# Editing a nanobody against a PIN family toxin

The target is the PIN family toxin component of a toxin-antitoxin system from Cyclobacteriaceae.

Target sequence: MKNRAFIDTNIFLDLILDRGDFGSRVQKFLESSANRQVKLFTSVSCIQTIIYVLQKSNISPKVIRETIAKINLLVHLTQTNSEDIERAIQSEFKDLEDAILYQTAISNQCAYFITRNIKDFPKNFDKISVLLPEKF

Starting nanobody: QLQLVESGGGLVQAGGSLRLSCTASGRTFTMGWFRQGPGKEREFVARITKFALITYYADSVKGRFTISRDNAKNTLYLQMNSLKSEDTAVYYCAAERVDESSSRYVVKSWGKGTRVTVSS

The predicted pose of the binder on its target:
């Protein structure tokens, strides 16, 4: 499955909150993905984290609902199973949350993992390309 | 140099409505409206992000003002309803960026402003 990309939480937050110059890089990634017919994925836990961050930013419940609805139209939601958790626990990741998302992306047959935190991910271990949005 | 040009200001009676526009001459991200009333400091009114169109409002205008934008026309709008005398001010269009170190919005460019006068 060569055209499946998993999107990390912070990628959405960069777009949603116009964080630095990263929002424009994410927008360009989304346009490129649409042109190349790339299927986009994220997890329910990423959605929950987005909601939490927006609440902490004092964004109204109505606007949060509208934002999540837009994201839900852009992506397919994955589930994390207990096997993903077991593989994450046994991994060499320093950040267990990142490990869980990584394993979720693999078990959902993603070819790409789009994140800002490239250096925190294993190198040369897997069947998934870990990329910054602007490198896609 | 980014240029922001406001329009739509004027004299309006209390309870009335007015729509402000602001056209940007170049690339923008988060945009907002600020205002400065007589004898007061400039204050935040509303902002809207470019990509997700997330809106933020000052408490004093919630429910009465609506910020929107048309990215194709590079234009920002402020629909002001149920106007009060306290809304009398010069309204400024602003182009904003998030400062990564502080996580706060910082105004990078201001318009020249458009005057709104609300009469009783």
């Amino acid at each position: 499955m060569k055209n499946r990309a998993f999107i990390d939480t912070n990628i959405f937050l960069d777009l949603i909150l116009d964080r630095g110059d990263f929002g424009s890089r994410v927008q360009k990634f989304l346009e490129s993905s649409a042109n190349r017919q790339v299927k986009l994925f994220t997890s329910v836990s990423c959605i929950q984290t987005i909601i939490y961050v927006l609440q902490k930013s004092n964004i109204s419940p109505k606007v949060i609902r509208e934002t999540i609805a837009k994201i839900n139209l852009l992506v397919h939601l994955t589930q994390t199973n207990s096997e993903d958790i077991e593989r994450a626990i046994q991994s060499e990741f320093k950040d267990l949350e990142d490990a869980i998302l990584y394993q979720t992306a693999i078990s959902n047959q993603c070819a790409y993992f789009i994140t800002r935190n490239i250096k925190d991910f294993p190198k040369n271990f897997d069947k998934i390309s870990v990329l910054l949005p602007e490198k896609f | 140099q980014l240029q922001l040009v406001e329009s739509g200001g004027g004299l309006v009676q209390a309870g009335g409505s007015l729509r402000l526009s602001c056209t940007a001459s170049g690339r923008t991200f988060t945009m907002g409206w600020f205002r400065q009333g007589p004898g007061k400091e400039r204050e935040f009114v509303a902002r809207i992000t470019k990509f997700a169109l997330i809106t933020y409002y000052a408490d004093s205008v919630k429910g009465r003002f609506t910020i929107s934008r048309d990215n194709a026309k590079n234009t920002l709008y402020l629909q002001m309803n149920s106007l009060k005398s306290e809304d009398t001010a010069v309204y400024y269009c602003a182009a904003e960026r998030v400062d990564e170190s502080s996580s706060r919005y910082v105004v990078k460019s201001w318009g020249k402003g458009t005057r709104v006068t609300v009469s009783s």

Residues are numbered sequentially along each chain, without an antibody numbering scheme. The site centers on a target loop, Asp18 to Asp21, and the helices flanking it. Alongside lies a second helical stretch, interrupted by a short loop at Asn58 and Ile59.

All structures and binding outcomes here are computer predictions, not measurements. Each candidate is made from the best design so far and compared with it.

## V98Y

The V98Y variant is predicted to bind far more tightly than the starting design. The binder's Val98 only grazes the target from Leu17 to Gly20, whereas Tyr98 rests against Leu17 and Arg19. The larger ring probably fills space that valine leaves open. Nearby, binder Arg97 gains a hydrogen bond to the backbone of target Gly20, and binder Glu100 gains a salt bridge with target Arg19. V98Y is carried forward.

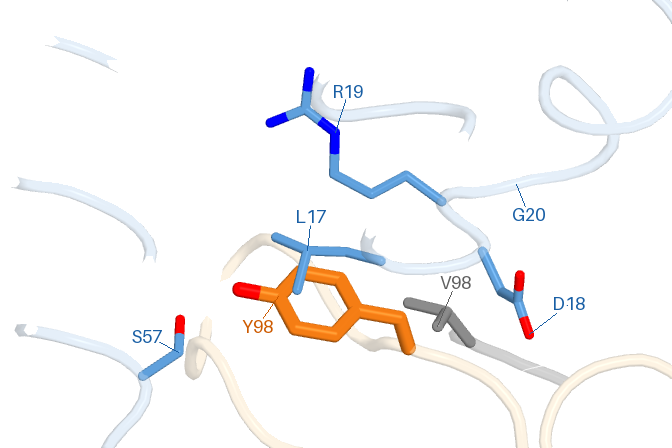
V98Y, with the old side chain in gray, the new one in orange, and target Leu17, Asp18, Arg19, Gly20 and Ser57 in blue. Only one of the repeated predictions is pictured each time, with dashes for its possible hydrogen bonds; a bond that most other predictions lack is treated as absent in the text.

## K50A and R97L

Compared with the best design so far, the binder carrying K50A and R97L shows a loss of predicted affinity. Ala50 keeps the backbone hydrogen bond that lysine makes to target Asp18. Leu97 lies against target Gly20 but replaces neither arginine's hydrogen bond there nor its salt bridge with target Asp21. The binder also shifts, and its Phe51 loses contact with target Gly23 and Ser24. The missing polar contacts are a plausible cause, though either edit could contribute. Neither is kept.

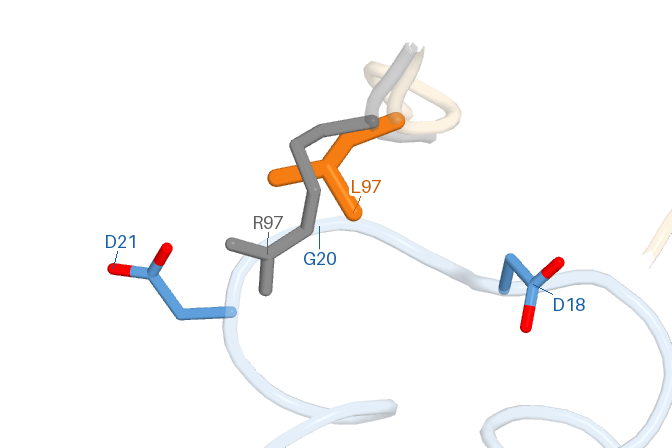
R97L near target Asp18, Gly20 and Asp21, with the old binder laid onto the new pose.

## Y56W and E100Y

With Y56W and E100Y, predicted binding improves. Trp56 keeps tyrosine's contact with target Ile59 and adds a hydrogen bond to the backbone of target Ser57. An indole suits such a spot, offering both a broad nonpolar face and a hydrogen bond donor. Tyr100 stays against target Arg19 but gives up glutamate's salt bridges with target Arg19 and Arg116. This candidate alone cannot separate the two edits, and both are carried forward.

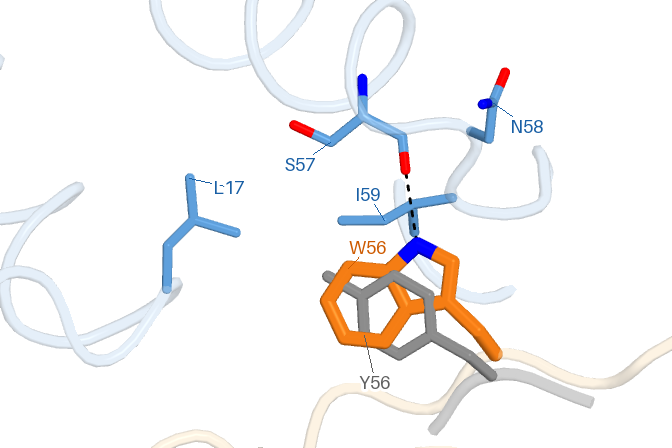
Y56W beside target Leu17, Ser57, Asn58 and Ile59.

## W56Y and Y100D

The pair W56Y and Y100D is predicted to underperform the best design so far by a wide margin. Tyr56 still touches target Ile59 but lacks the hydrogen bond to Ser57, and Asp100 hardly meets target Arg19. Binder Phe29 also loses contact with target Asp21. Both edited positions give something up, so both may share in the loss. The edits are dropped.

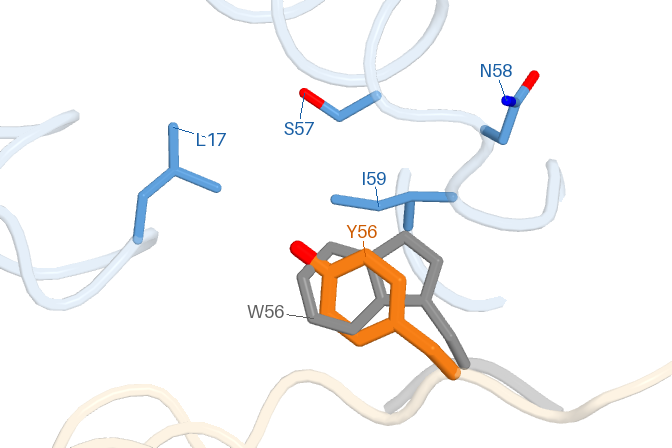
W56Y beside target Leu17, Ser57, Asn58 and Ile59.

## Y100E

The prediction places Y100E about level with the best design so far. Like tyrosine, Glu100 lies along target Arg19, and it adds a salt bridge with no apparent benefit. Exposed charge pairs often yield little, because both partners must shed water to form them. Since this edit undoes E100Y alone, it points to Y56W as the source of the earlier gain. Tyr100 stays.

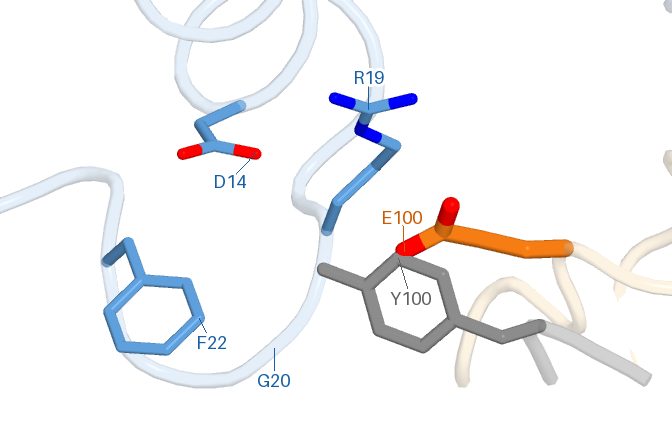
Y100E with target Asp14, Arg19, Gly20 and Phe22.

## F51G

The F51G variant is expected to bind far less tightly than the best design so far. The binder's Phe51 nestles among target Leu15, Gly23, Ser24 and Gln27, bridging the helices on either side of the loop. Gly51 makes a backbone hydrogen bond to target Asp18 but has no side chain to fill that space, and binder Phe29 loses contact with target Asp21. The new bond seems a poor exchange for a well-seated ring, so Phe51 stays.

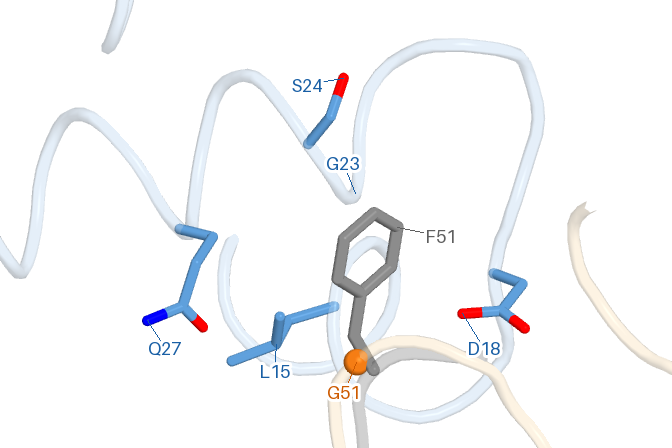
F51G with target Leu15, Asp18, Gly23, Ser24 and Gln27.

## T49Y

Relative to the best design so far, T49Y brings a large loss of computed affinity. The binder's Thr49 donates a hydrogen bond to the backbone of target Ile16 and fits against Leu17 and Asp18. The tyrosine variant cannot be placed reliably on the target, so there are no new contacts to explain the result. One possibility is that the ring is too bulky for so close an approach. The edit is discarded.

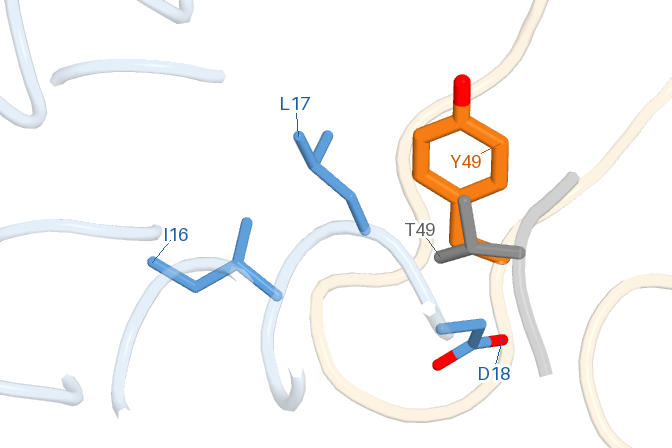
T49Y with target Ile16, Leu17 and Asp18.

## K50T and F51S

For the variant with K50T and F51S, modelled binding deteriorates sharply. Thr50 keeps the backbone hydrogen bond to target Asp18 and adds one from its side chain, but Ser51 makes no lasting contact in place of the ring. Elsewhere, binder Thr30, Ala52 and Ile54 lose contacts, while Leu53 and Tyr100 gain some. The earlier F51G result makes loss of the ring the likely cause, though K50T is not tested alone. Neither edit is kept.

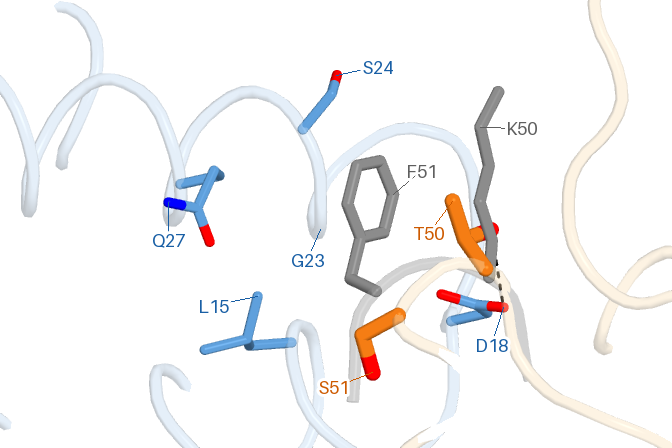
F51S and K50T with target Leu15, Asp18, Gly23, Ser24 and Gln27.

## S103F

In predicted binding, S103F ranks above the best design so far. The binder's Ser103 has no persistent contact with the target, whereas Phe103 reaches target Val53 and Lys56. Valine and the hydrocarbon stem of lysine offer nonpolar surface, which probably suits the ring. Further hydrogen bonds appear, from binder Trp56 to the backbone of target Asn58 and from binder Tyr98 to target Ser57. S103F is carried forward.

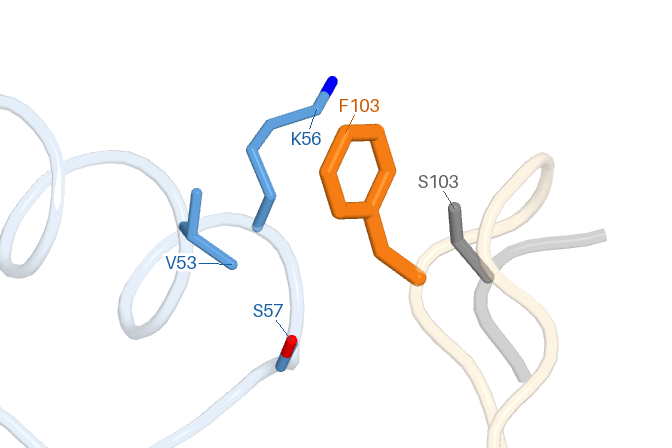
S103F beside target Val53, Lys56 and Ser57.

## Y98S

The Y98S variant is predicted to bind much more weakly than the best design so far. Ser98 forms hydrogen bonds with the target backbone at Asp18 and Gly20, but tyrosine's packing against target Leu17 and Arg19 is gone, as is its bond to Ser57. Binder Arg97 also loses its bond to target Gly20, and gains at binder Thr49 and Tyr100 do not compensate. With valine and serine both far behind tyrosine, this position appears to need a large side chain. Tyr98 stays.

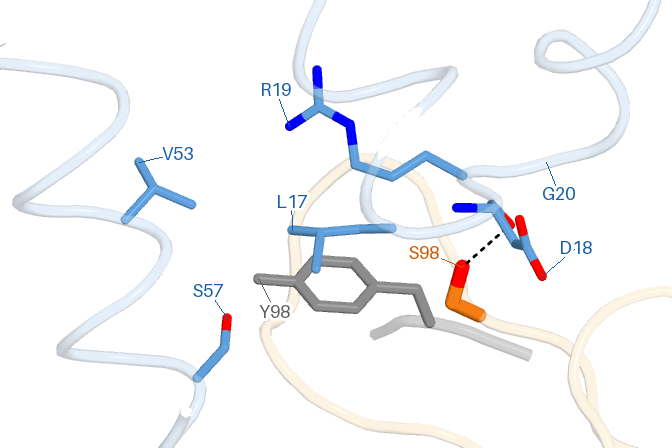
Y98S with target Leu17, Asp18, Arg19, Gly20, Val53 and Ser57.

## F51G and Y105F

Against the best design so far, the binder carrying F51G and Y105F shows a steep drop in predicted affinity. Gly51 again trades the ring's contacts for a backbone hydrogen bond to target Asp18. Phe105 touches target Leu17 but lacks the hydroxyl to bond with its backbone. Binder Thr49, Ala52 and Ile54 also lose contacts. F51G is already very costly alone, so the effect of Y105F remains unknown. Both are dropped.

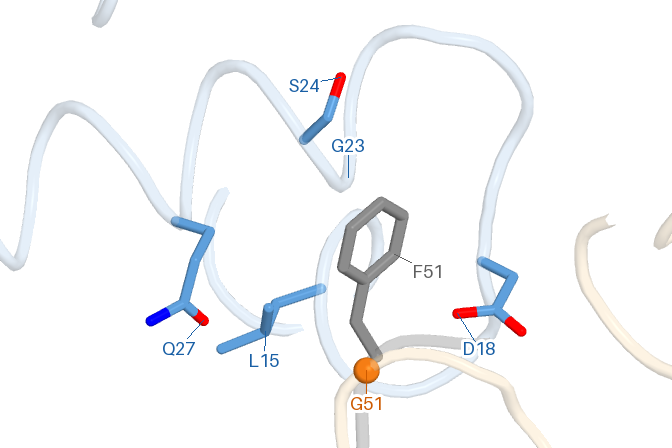
F51G among target Leu15, Asp18, Gly23, Ser24 and Gln27.

## F51S

With F51S, binding is expected to deteriorate greatly. Ser51 only brushes target Leu15 and Asp18, leaving the ring's contacts with Gly23, Ser24 and Gln27 unreplaced. Binder Thr49 and Ala52 lose their packing against target Leu17 and Ile16, respectively, suggesting that the ring also helps seat its neighbors. Serine is thus enough for a large predicted loss without K50T, and it is not kept.

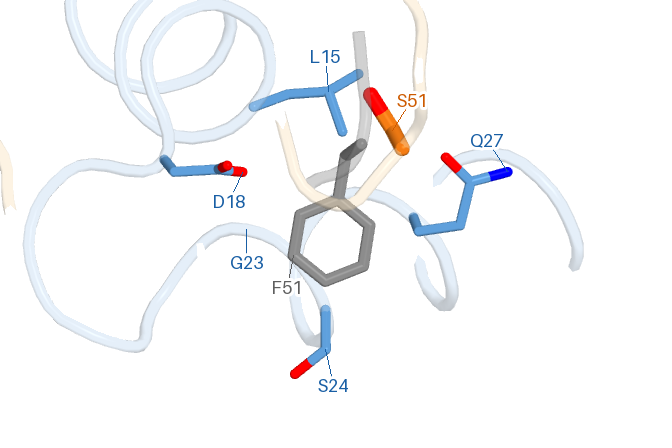
F51S with target Leu15, Asp18, Gly23, Ser24 and Gln27.

## Y100W and F103I

Together, Y100W and F103I are computed to underperform the best design so far. Trp100 keeps the contact with target Arg19 and extends to Phe22, but Ile103 does not hold on to target Val53 and Lys56. Binder Tyr98 loses its bond to target Ser57, while binder Arg97 gains a salt bridge with target Asp21. The vacated patch may outweigh the additions, although the edits are not separated. Neither is retained.

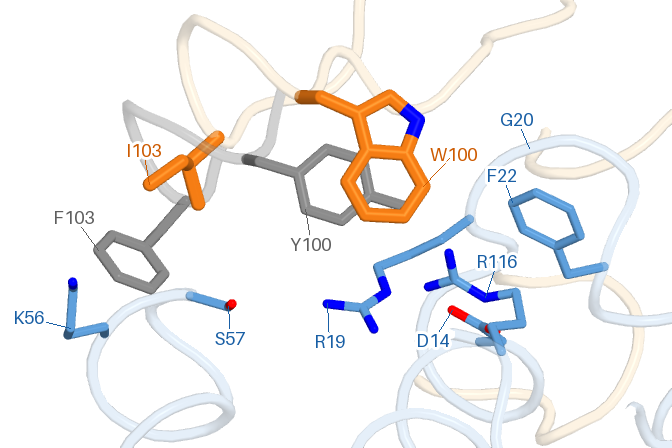
Y100W and F103I with target residues including Arg19, Phe22, Lys56 and Ser57.

## F103P

The prediction puts F103P below the best design so far. Pro103 leaves target Val53 and Lys56 without finding another stable contact. Binder Tyr98 again loses its bond to target Ser57, and binder Arg97 exchanges its bond to target Gly20 for a salt bridge with Asp21. Proline may constrain the binder's loop, but serine and isoleucine also miss this patch, so lack of reach is the simpler inference. Phe103 stays.

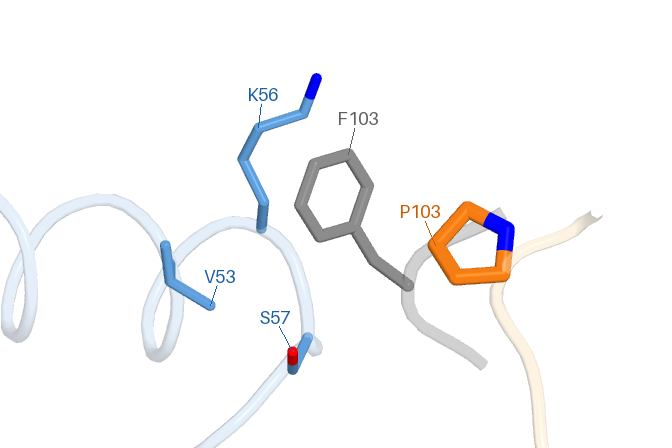
F103P beside target Val53, Lys56 and Ser57.

## F51S and Y100D

The variant with F51S and Y100D is predicted to bind far less tightly than the best design so far. Ser51 again only skims target Leu15 and Asp18, and binder Thr49, Ala52 and Trp56 lose contacts. Asp100 replaces tyrosine's packing with a salt bridge to target Arg19, so aspartate can reach that residue. F51S alone could account for a large loss, and the charge pair does not rescue it. Both edits are dropped.

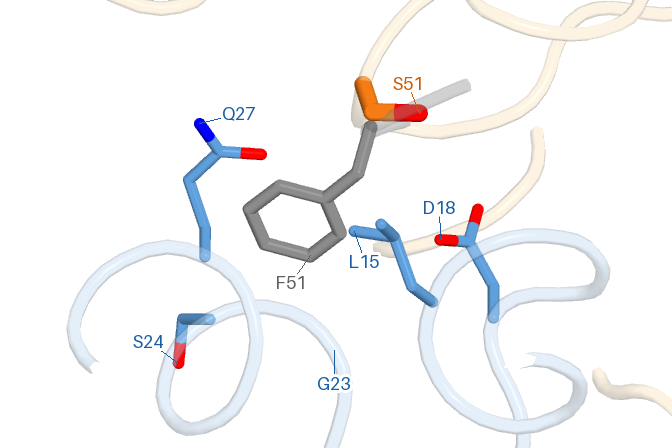
F51S among target Leu15, Asp18, Gly23, Ser24 and Gln27.

## The resulting design

The best design overall carries Y56W, V98Y, E100Y and S103F. It is predicted to bind far better than the start, and its interface is modelled with confidence.

Final sequence: QLQLVESGGGLVQAGGSLRLSCTASGRTFTMGWFRQGPGKEREFVARITKFALITWYADSVKGRFTISRDNAKNTLYLQMNSLKSEDTAVYYCAAERYDYSSFRYVVKSWGKGTRVTVSS

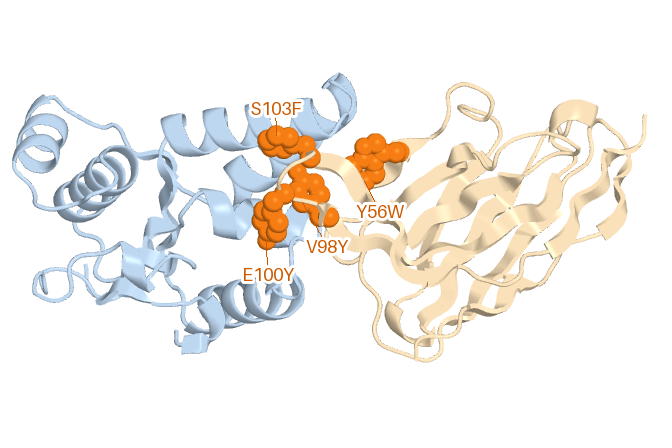
The final complex, with the target in pale blue, the binder in pale orange and the side chains that differ from the start as orange spheres.

## What this target wants from a binder

The predictions favor aromatic side chains at four binder positions. Phe51 sits among target Leu15, Gly23, Ser24 and Gln27, and Tyr98 covers target Leu17 and Arg19 while bonding to Ser57. Small residues at either position are very costly. Trp56 joins packing against target Leu17 and Ile59 with hydrogen bonds to the backbone of Ser57 and Asn58, and Phe103 reaches target Val53 and Lys56.

Around these rings, the predictions favor keeping the binder's compact Thr49 and, less certainly, Arg97. Binder position 100 accepts tyrosine or glutamate about equally, both lying along target Arg19.

They argue against tyrosine at binder position 49, against giving up the ring at 103, and above all against shrinking 51 or 98. At those two positions, new hydrogen bonds do not recover the predicted affinity lost with the ring.